# Side-chain recognition between a minibinder and CheW

Target, the chemotaxis protein CheW from Paenibacillaceae: MLLEQTQFIEFQIDQERYAFYIEDVQEIIKIQVLKQFPHAIPYVKGVINLRGQIVPVVSLRGLFHYREVEPTKDTRIIFVNHNNSIIGVIVDEVQRVASFSTIQPPPEKVGDMKGSTFVGIGVAEDGLVAIIRIGQIL

Starting binder, 92 residues: KKKSKEKKILINMLKDFIKRNSDFFSEEYLEFFEDLLDEVEDGGDDFDPNQLIFTFLVFLIAIGGSMSSEDFEKLMKSFADLVAEFLALAAQ

Predicted starting complex, target first:
């Protein structure tokens, strides 16, 4: 039996809705103390030792050129796979596992970001969700 | 083959890379890299060299955002040469 419905992990940055493919997500944890990267570069926050591997942690707010904010109790690190390597991505909040009835091609731009940054736009009943893969952001 | 042998080779190559390219890095970055590599060296044998290479790539791309295109190209060429050399050694 083929599964026709692709699943995603939906999250927010500054109340804007994004999603990663669920198969790209290794795990999701609460924010914790990192070995900090020097502050000259706003979006690389540091590293975490994840079961013996030194994993870089980046801020999606920084990568997407949003204003940085202090972590809250909702702040999460999403660990995603990229070419058999892992990167931690800080997001404001993880919402849900989602499926979209329609996935549209990305427009030429979404906000200040080029459309080539996005894999597609997920159409949900309550709005649109920008679908991304970490390799297109880095 | 042992992952600890590959670990030692890669760590030494990365230390040499940092030293050869030290003019591109602030003192704070140099200290961060040296501390990180010492921590990796002291860690256990459950080590993935591809993960460490990727972690450095992320750092270099981030640092490159404040560099001239020419300097960034030189730095990334040097790093690409390191990766190619390591992969060739690992394939033996």
């Amino acid at each position: 039996m083929l599964l026709e419905q692709t699943q995603f992990i939906e999250f927010q940055i500054d109340q804007e809705r994004y999603a990663f493919y669920i198969e790209d997500v290794q795990e999701i944890i609460k924010i914790q103390v990192l070995k900090q990267f020097p502050h000259a570069i706003p979006y690389v926050k540091g590293v975490i030792n994840l079961r013996g591997q030194i994993v870089p942690v980046v801020s999606l707010r920084g990568l997407f050129h949003y204003r940085e904010v202090e972590p809250t109790k909702d702040t999460r690190i999403i660990f995603v796979n990229h070419n058999n390597s892992i990167i931690g991505v800080i997001v404001d909040e993880v919402q849900r596992v989602a499926s979209f009835s329609t996935i549209q091609p990305p427009p030429e731009k979404v906000g200040d970001m080029k459309g080539s940054t996005f894999v597609g736009i997920g159409v949900a009943e309550d709005g649109l969700v920008a679908i991304i893969r970490i390799g297109q952001i880095l | 083959k042992k992952k600890s042998k590959e670990k030692k080779i890669l760590i030494n190559m990365l230390k040499d890379f940092i030293k050869r390219n030290s003019d591109f890095f602030s003192e704070e970055y140099l200290e961060f890299f040296e501390d990180l590599l010492d921590e990796v060296e002291d860690g256990g044998d459950d080590f993935d060299p591809n993960q460490l290479i990727f972690t450095f790539l992320v750092f270099l791309i981030a640092i490159g955002g404040s560099m001239s295109s020419e300097d960034f190209e030189k730095l990334m060429k040097s790093f690409a040469d390191l990766v190619a050399e390591f992969l060739a050694l690992a394939a033996q």

The site on CheW combined a loop running from Lys35 to Val44, a strand bearing Gln53, Ile54 and Pro56, and a neighbouring patch around His82, Ser85 and Ile87. The binder covered it with its second and third helices and the loop between them.

Nothing was measured in a laboratory: all structures and outcomes were computed. Each step introduced mutations into the incumbent, the best binder up to that point.

## The second and third helices

In step 1, the Leu36Phe/Gln51Thr variant was predicted to lose much of the starting binder's strength. Binder Leu36 had rested against target Ile54, while binder Gln51 lay along target Ser85 and Ile86 and hydrogen-bonded to the Ile86 backbone. The variant could not be placed reliably on CheW. Phenylalanine may have been too bulky, or threonine too short, and the change was discarded.

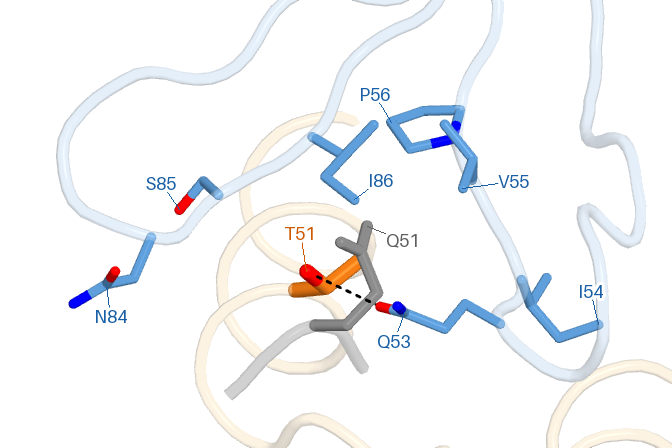
Gln51Thr near target Ser85 and Ile86, with the old side chain gray, the new one orange and target residues blue. Throughout, dashed lines are the polar contacts of just the one model drawn; the description keeps to bonds found in a majority of the models.

Swapped in at step 2, Glu28Asp/Phe47Asn left predicted binding essentially unaltered. The shorter acid on the second helix still touched target Pro38. In the binder's connecting loop, Phe47 had only grazed target Gln53, whereas asparagine hydrogen-bonded to the backbone of target Gly52. That bond brought no evident advantage, and the incumbent stayed.

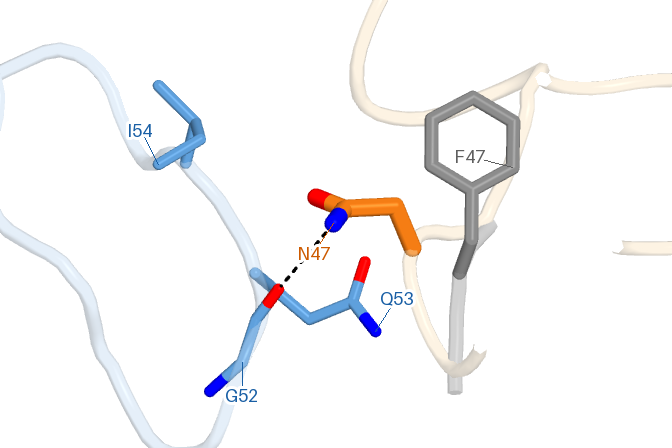
Phe47Asn beside target Gly52, Gln53 and Ile54.

Under Tyr29Leu/Thr55Phe, step 3, the modelled interaction was heavily disfavoured, and no dependable arrangement emerged. Binder Tyr29 had covered target Phe37 and Pro38. Binder Thr55 had sat against target Pro56 and hydrogen-bonded to the backbone of target Ile54. Phenylalanine lacks that hydroxyl and needs far more room, a plausible cause, although the leucine could also have contributed.

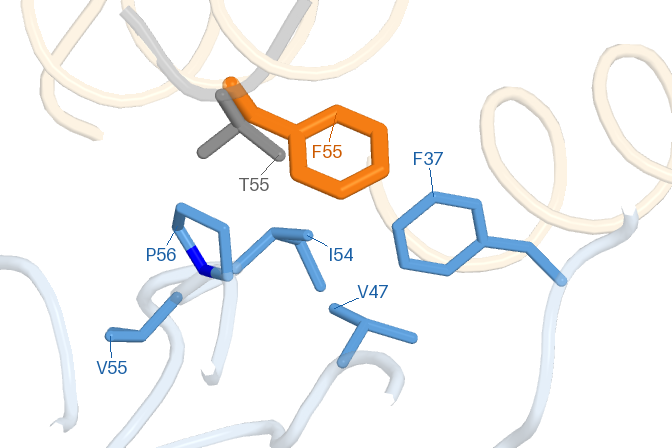
Thr55Phe with target Ile54, Val55 and Pro56.

With Tyr29Asp/Val40Tyr in step 4, the binder was expected to bind much less strongly. Aspartate gave up the tyrosine's contacts with target Phe37 and Pro38 for a hydrogen bond to target His39. Binder Tyr40 still met target Ile54, but the salt bridge from binder Glu39 to target Lys35 disappeared. Lost nonpolar cover or crowding by the new ring could explain the decline.

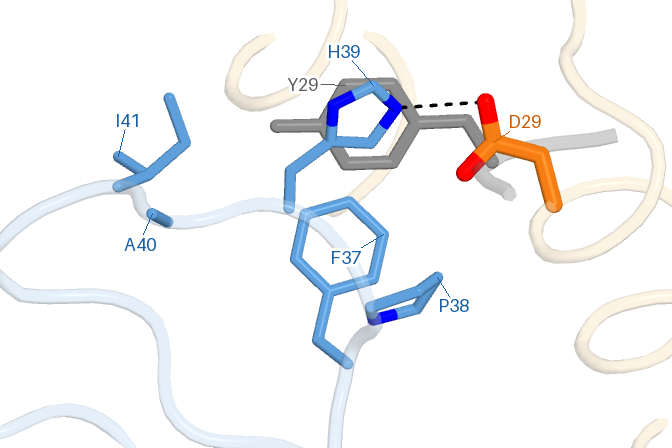
Tyr29Asp beside target Phe37, Pro38 and His39.

The Glu28Lys/Glu39Lys variant of step 5 also fell far below the incumbent in computed strength. Binder Lys28 preserved the contact with target Pro38, but binder Lys39 put a positive charge near target Lys35, where there had been a salt bridge. Repulsion was the likeliest explanation, though neither mutation was tested alone.

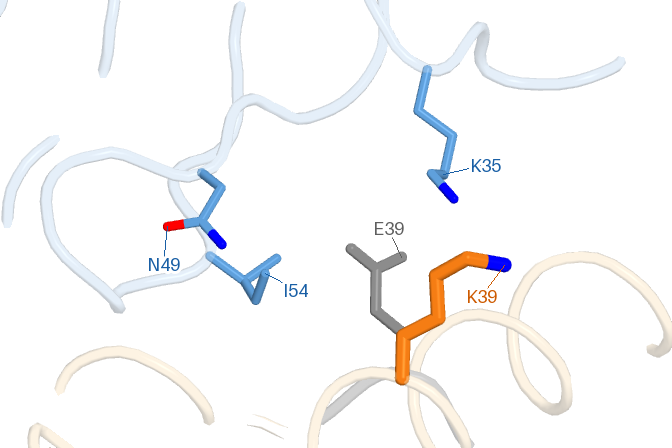
Glu39Lys near target Lys35.

## The aromatic contacts

Introduced in step 6, Tyr29Lys/Phe32Tyr made little difference to predicted binding and was not retained. Binder Lys29 still lay against target Phe37 and Pro38, presumably using its long hydrocarbon stem in place of a ring. Binder Tyr32 kept phenylalanine's contacts with target Lys35 through Pro38, lost target Val47 and added a hydrogen bond to the Lys35 backbone.

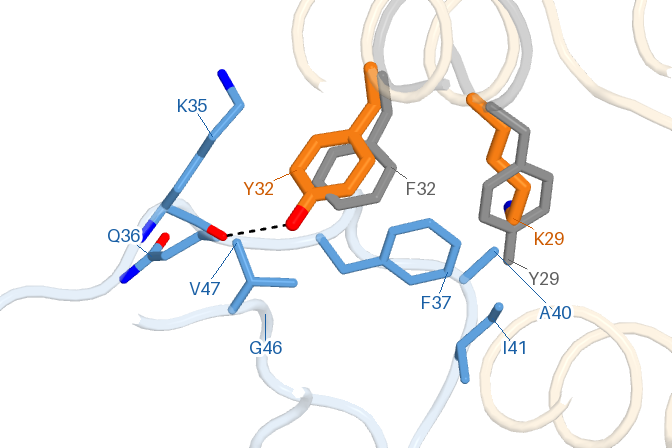
Phe32Tyr and Tyr29Lys with target Lys35, Gln36, Phe37 and Val47.

Under Phe54Tyr/Val58Leu, step 7, the computed interaction was largely unaffected. On the binder's third helix, Tyr54 preserved the ring's contacts with target Pro56, His82, Ser85 and Ile87 and hydrogen-bonded to His82. Binder Leu58 reached beyond Pro56 to target Val58 and Ile87. Binder Ala62, however, lost touch with target Tyr43 and Val44, perhaps offsetting these gains, and the incumbent stood.

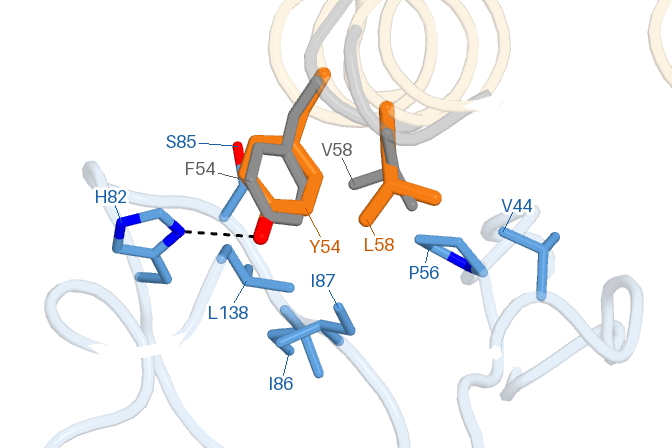
Phe54Tyr and Val58Leu near target Pro56, His82 and Ile87.

Carrying Tyr29Gln/Phe54Leu in step 8, the binder was predicted to bind less strongly. Binder Gln29 maintained contact with target Phe37 and Pro38 and hydrogen-bonded to the Pro38 backbone. Binder Leu54 held target Ser85 and Ile87 but no longer reached Pro56 or His82. The smaller side chain seemed unable to span the patch that a flat ring had covered.

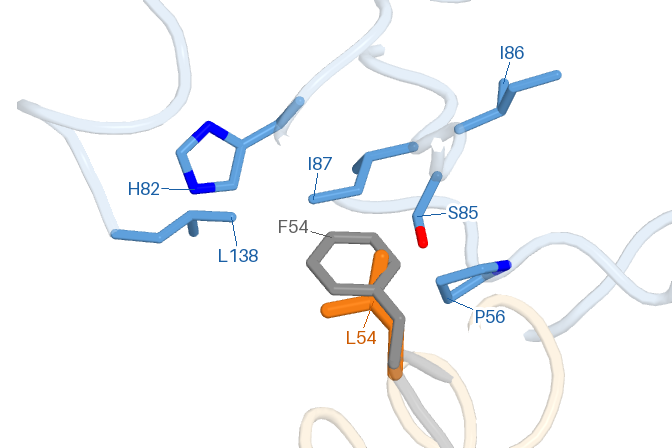
Phe54Leu with target Pro56, His82, Ser85 and Ile87.

## The target loop from Lys35 to Val44

In step 9, the Ser26Asp/Glu28Asp variant gained predicted strength and became the incumbent. Ser26, in the binder loop before the second helix, had made no lasting contact; aspartate there touched target His39 and hydrogen-bonded to it. Binder Asp28 and Tyr29 now met His39 as well. A carboxylate is a good partner for a histidine NH, and since Glu28Asp had appeared in step 2 without benefit, Asp26 probably mattered more, though the two may have cooperated.

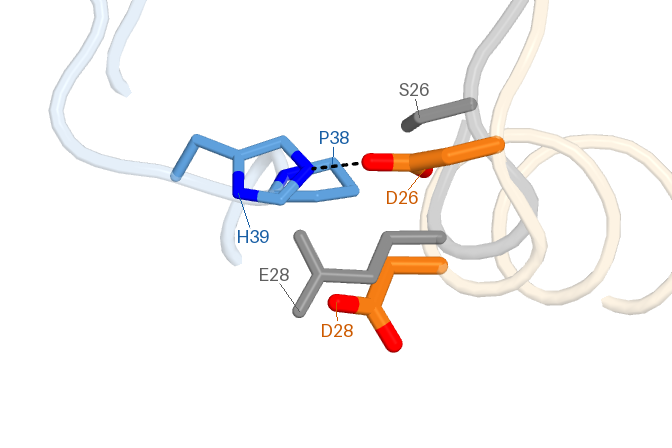
Glu28Asp and Ser26Asp beside target Pro38 and His39.

Added in step 10, Phe54Leu/Ala62Tyr severely impaired modelled binding. Binder Leu54 again lost target Pro56 and His82. Binder Tyr62 extended alanine's contacts with target Tyr43 and Val44 to Phe37 and Ile41. The drop was steeper than in step 8, suggesting that the large ring fitted poorly despite touching more of the loop, but the contacts alone did not show why.

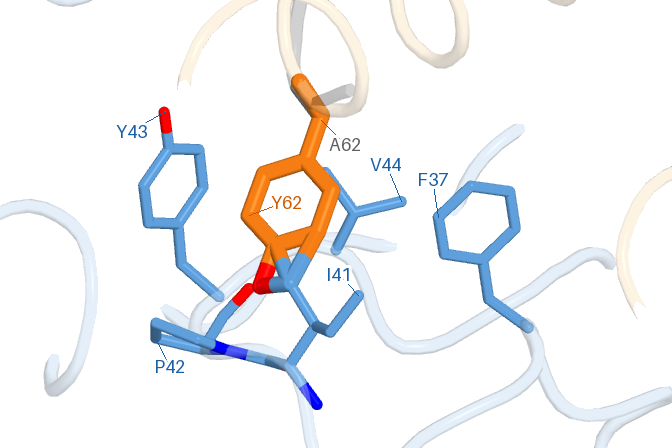
Ala62Tyr with target Phe37, Ile41, Tyr43 and Val44.

Under Glu39Asp/Phe47Val, step 11, the predicted interaction was about the same, so the incumbent remained. Binder Asp39 kept the salt bridge to target Lys35, and binder Val47 only brushed target Gly52 and Gln53, as peripheral as the phenylalanine had been. Read alongside step 5, this suggested that charge mattered more than length at binder position 39.

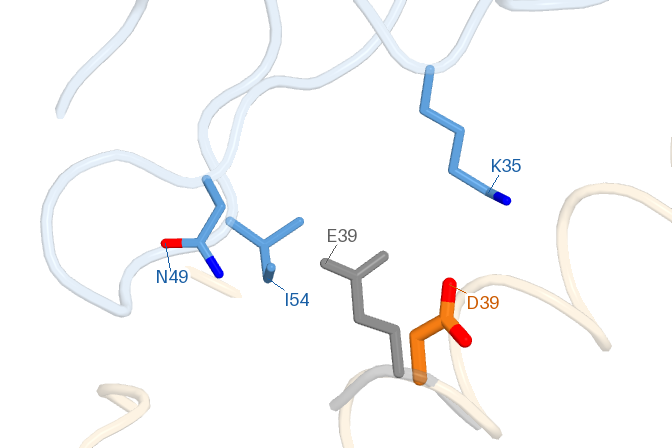
Glu39Asp near target Lys35.

With Phe32Tyr/Asp46Asn in step 12, the binder was expected to bind about as strongly, and neither mutation was kept. Binder Tyr32 again traded contact with target Val47 for a hydrogen bond to the backbone of target Lys35. Binder Asn46 retained aspartate's main-chain bond to target Gln53 and added a bond to the backbone of target Arg51. Such bonds may do little more than replace those made with water.

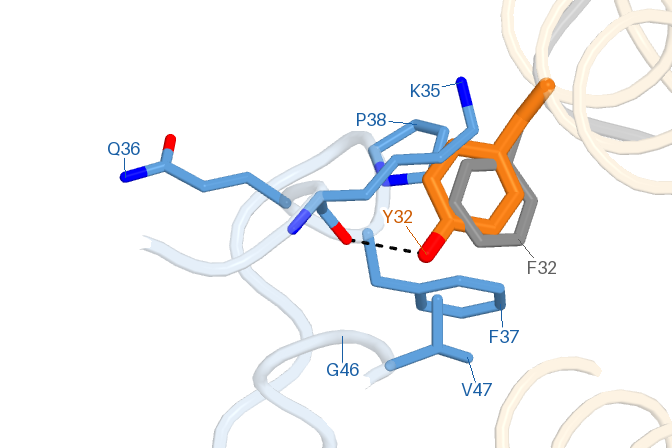
Phe32Tyr with target Lys35, Gln36, Phe37, Pro38 and Val47.

## The Gln53 strand and its flanks

The Phe47Gln/Ala62Gly variant of step 13 surpassed the incumbent in predicted strength and replaced it. Where phenylalanine had scarcely met the strand, binder Gln47 hydrogen-bonded to target Gln53 and the Ile54 backbone and lay against Ile54. Binder Gly62 only skimmed target Ile41, Tyr43 and Val44, giving up alanine's firmer contact. Glutamine's reach and polar tip offered the clearer explanation, though removing the methyl group may also have eased the fit.

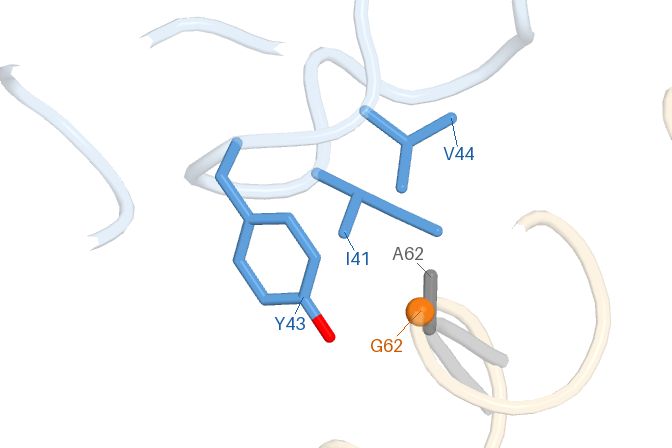
Ala62Gly near target Ile41, Tyr43 and Val44.

Swapped in at step 14, Gln47Asn/Asn50Glu weakened computed binding. One methylene shorter than glutamine, binder Asn47 lost both hydrogen bonds and its close contact with target Ile54. Binder position 50 stayed on the fringe near target Ser85 with either side chain. The loss of reach at position 47 therefore seemed the more probable cause.

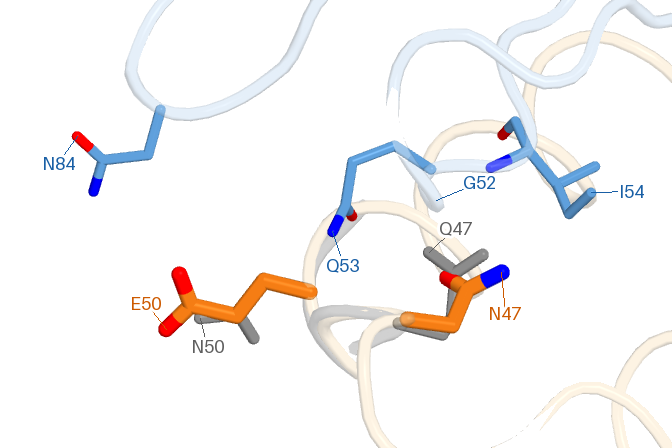
Gln47Asn and Asn50Glu with target Gly52, Gln53, Ile54 and Asn84.

Under Tyr29Asn/Gln47Asn, step 15, the modelled interaction was again disfavoured. Binder Asn47 forfeited the same bonds to the strand. Binder Tyr29 had by now spread across target Phe37, Pro38, His39 and Ile41, whereas asparagine made only glancing contact with Pro38 and His39. Both replacements appeared too short, and a new main-chain bond from binder Gly62 to target Ile41 did not compensate.

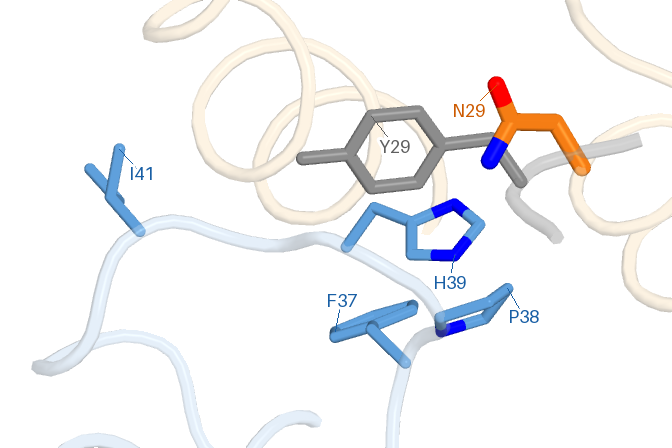
Tyr29Asn beside target Phe37, Pro38, His39 and Ile41.

Bearing Ser4Val/Tyr29Gln in step 16, the binder was predicted to bind about as strongly, leaving the incumbent in place. Position 4, on the binder's first helix, made no sustained target contact before or after. Binder Gln29 lost target Ile41 but still lay against Phe37 and Pro38, and hydrogen-bonded to the backbones of Pro38 and His39. This tolerance pointed to Phe54Leu as the main liability in step 8.

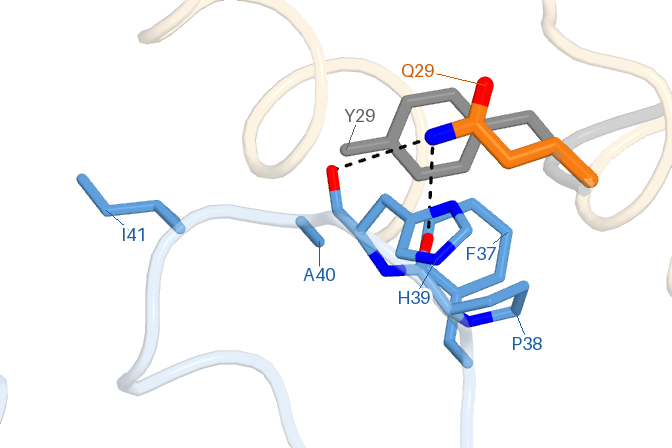
Tyr29Gln with target Phe37, Pro38, His39 and Ile41.

In step 17, the Asp48Thr/Phe54Leu variant lost a great deal of predicted strength. Binder Thr48 preserved the main-chain hydrogen bond to target Gln53, but binder Leu54 touched only target Ser85, abandoning Pro56, His82 and Ile87. All three variants containing Leu54 had declined, which implicated the missing ring, although each carried a second mutation.

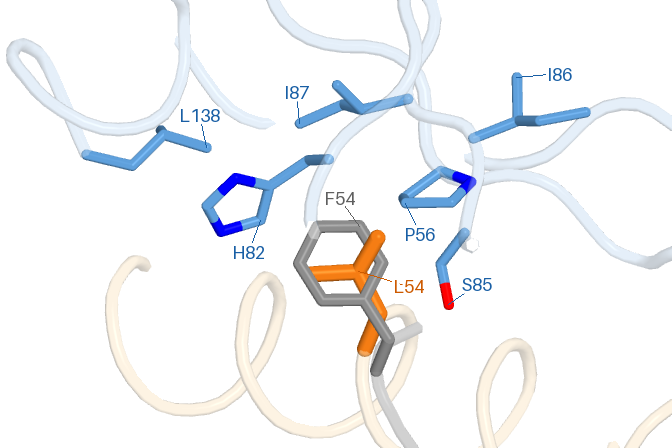
Phe54Leu with target Pro56, His82, Ser85 and Ile87.

## The whole interface

The best design was the incumbent from step 13, carrying Ser26Asp/Glu28Asp/Phe47Gln/Ala62Gly. It was predicted to bind far more strongly than the starting binder, with a confidently modelled interface.

Final binder: KKKSKEKKILINMLKDFIKRNSDFFDEDYLEFFEDLLDEVEDGGDDQDPNQLIFTFLVFLIGIGGSMSSEDFEKLMKSFADLVAEFLALAAQ

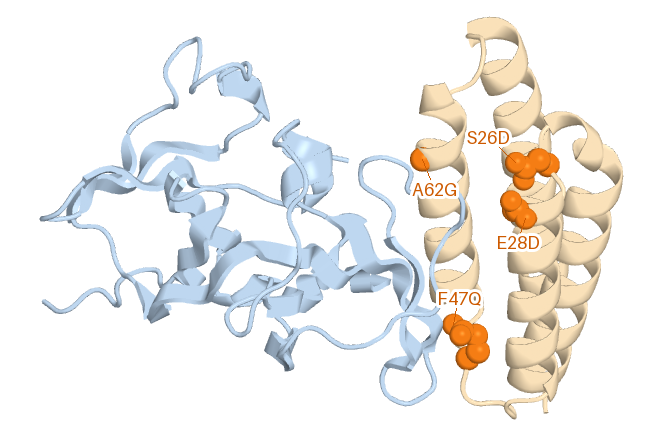
The final complex, with the target pale blue, the binder pale orange and side chains that differ from the start as orange spheres.

The predictions favoured an aromatic ring at binder position 54, phenylalanine or tyrosine, spanning target Pro56, His82, Ser85 and Ile87. Either ring also served at binder position 32, against target Lys35 through Pro38. Binder position 29 appeared to need enough length to cover target Phe37 and Pro38: tyrosine, lysine and glutamine were tolerated, whereas variants with aspartate, asparagine or leucine fared worse. Binder Phe59 and Ile63, never varied, completed the nonpolar cover of target Phe37.

Around this core, the predictions favoured polar groups that reached specific partners: binder Asp26, accompanied by Asp28, at target His39, and binder Gln47 at the Gln53 and Ile54 strand. Binder Gln51 and Thr55 bonded to the target backbone, as did the main chain at positions 46 and 48 to Gln53. Position 62 did best when small, and position 39 suited either acid, although its salt bridge was not evident in the final model.

Because mutations came in pairs, the warnings remained inferences. The predictions argued against leucine at binder position 54, shortening Gln47 or Gln51, a positive charge facing target Lys35, and large rings at binder positions 36, 40, 55 and 62.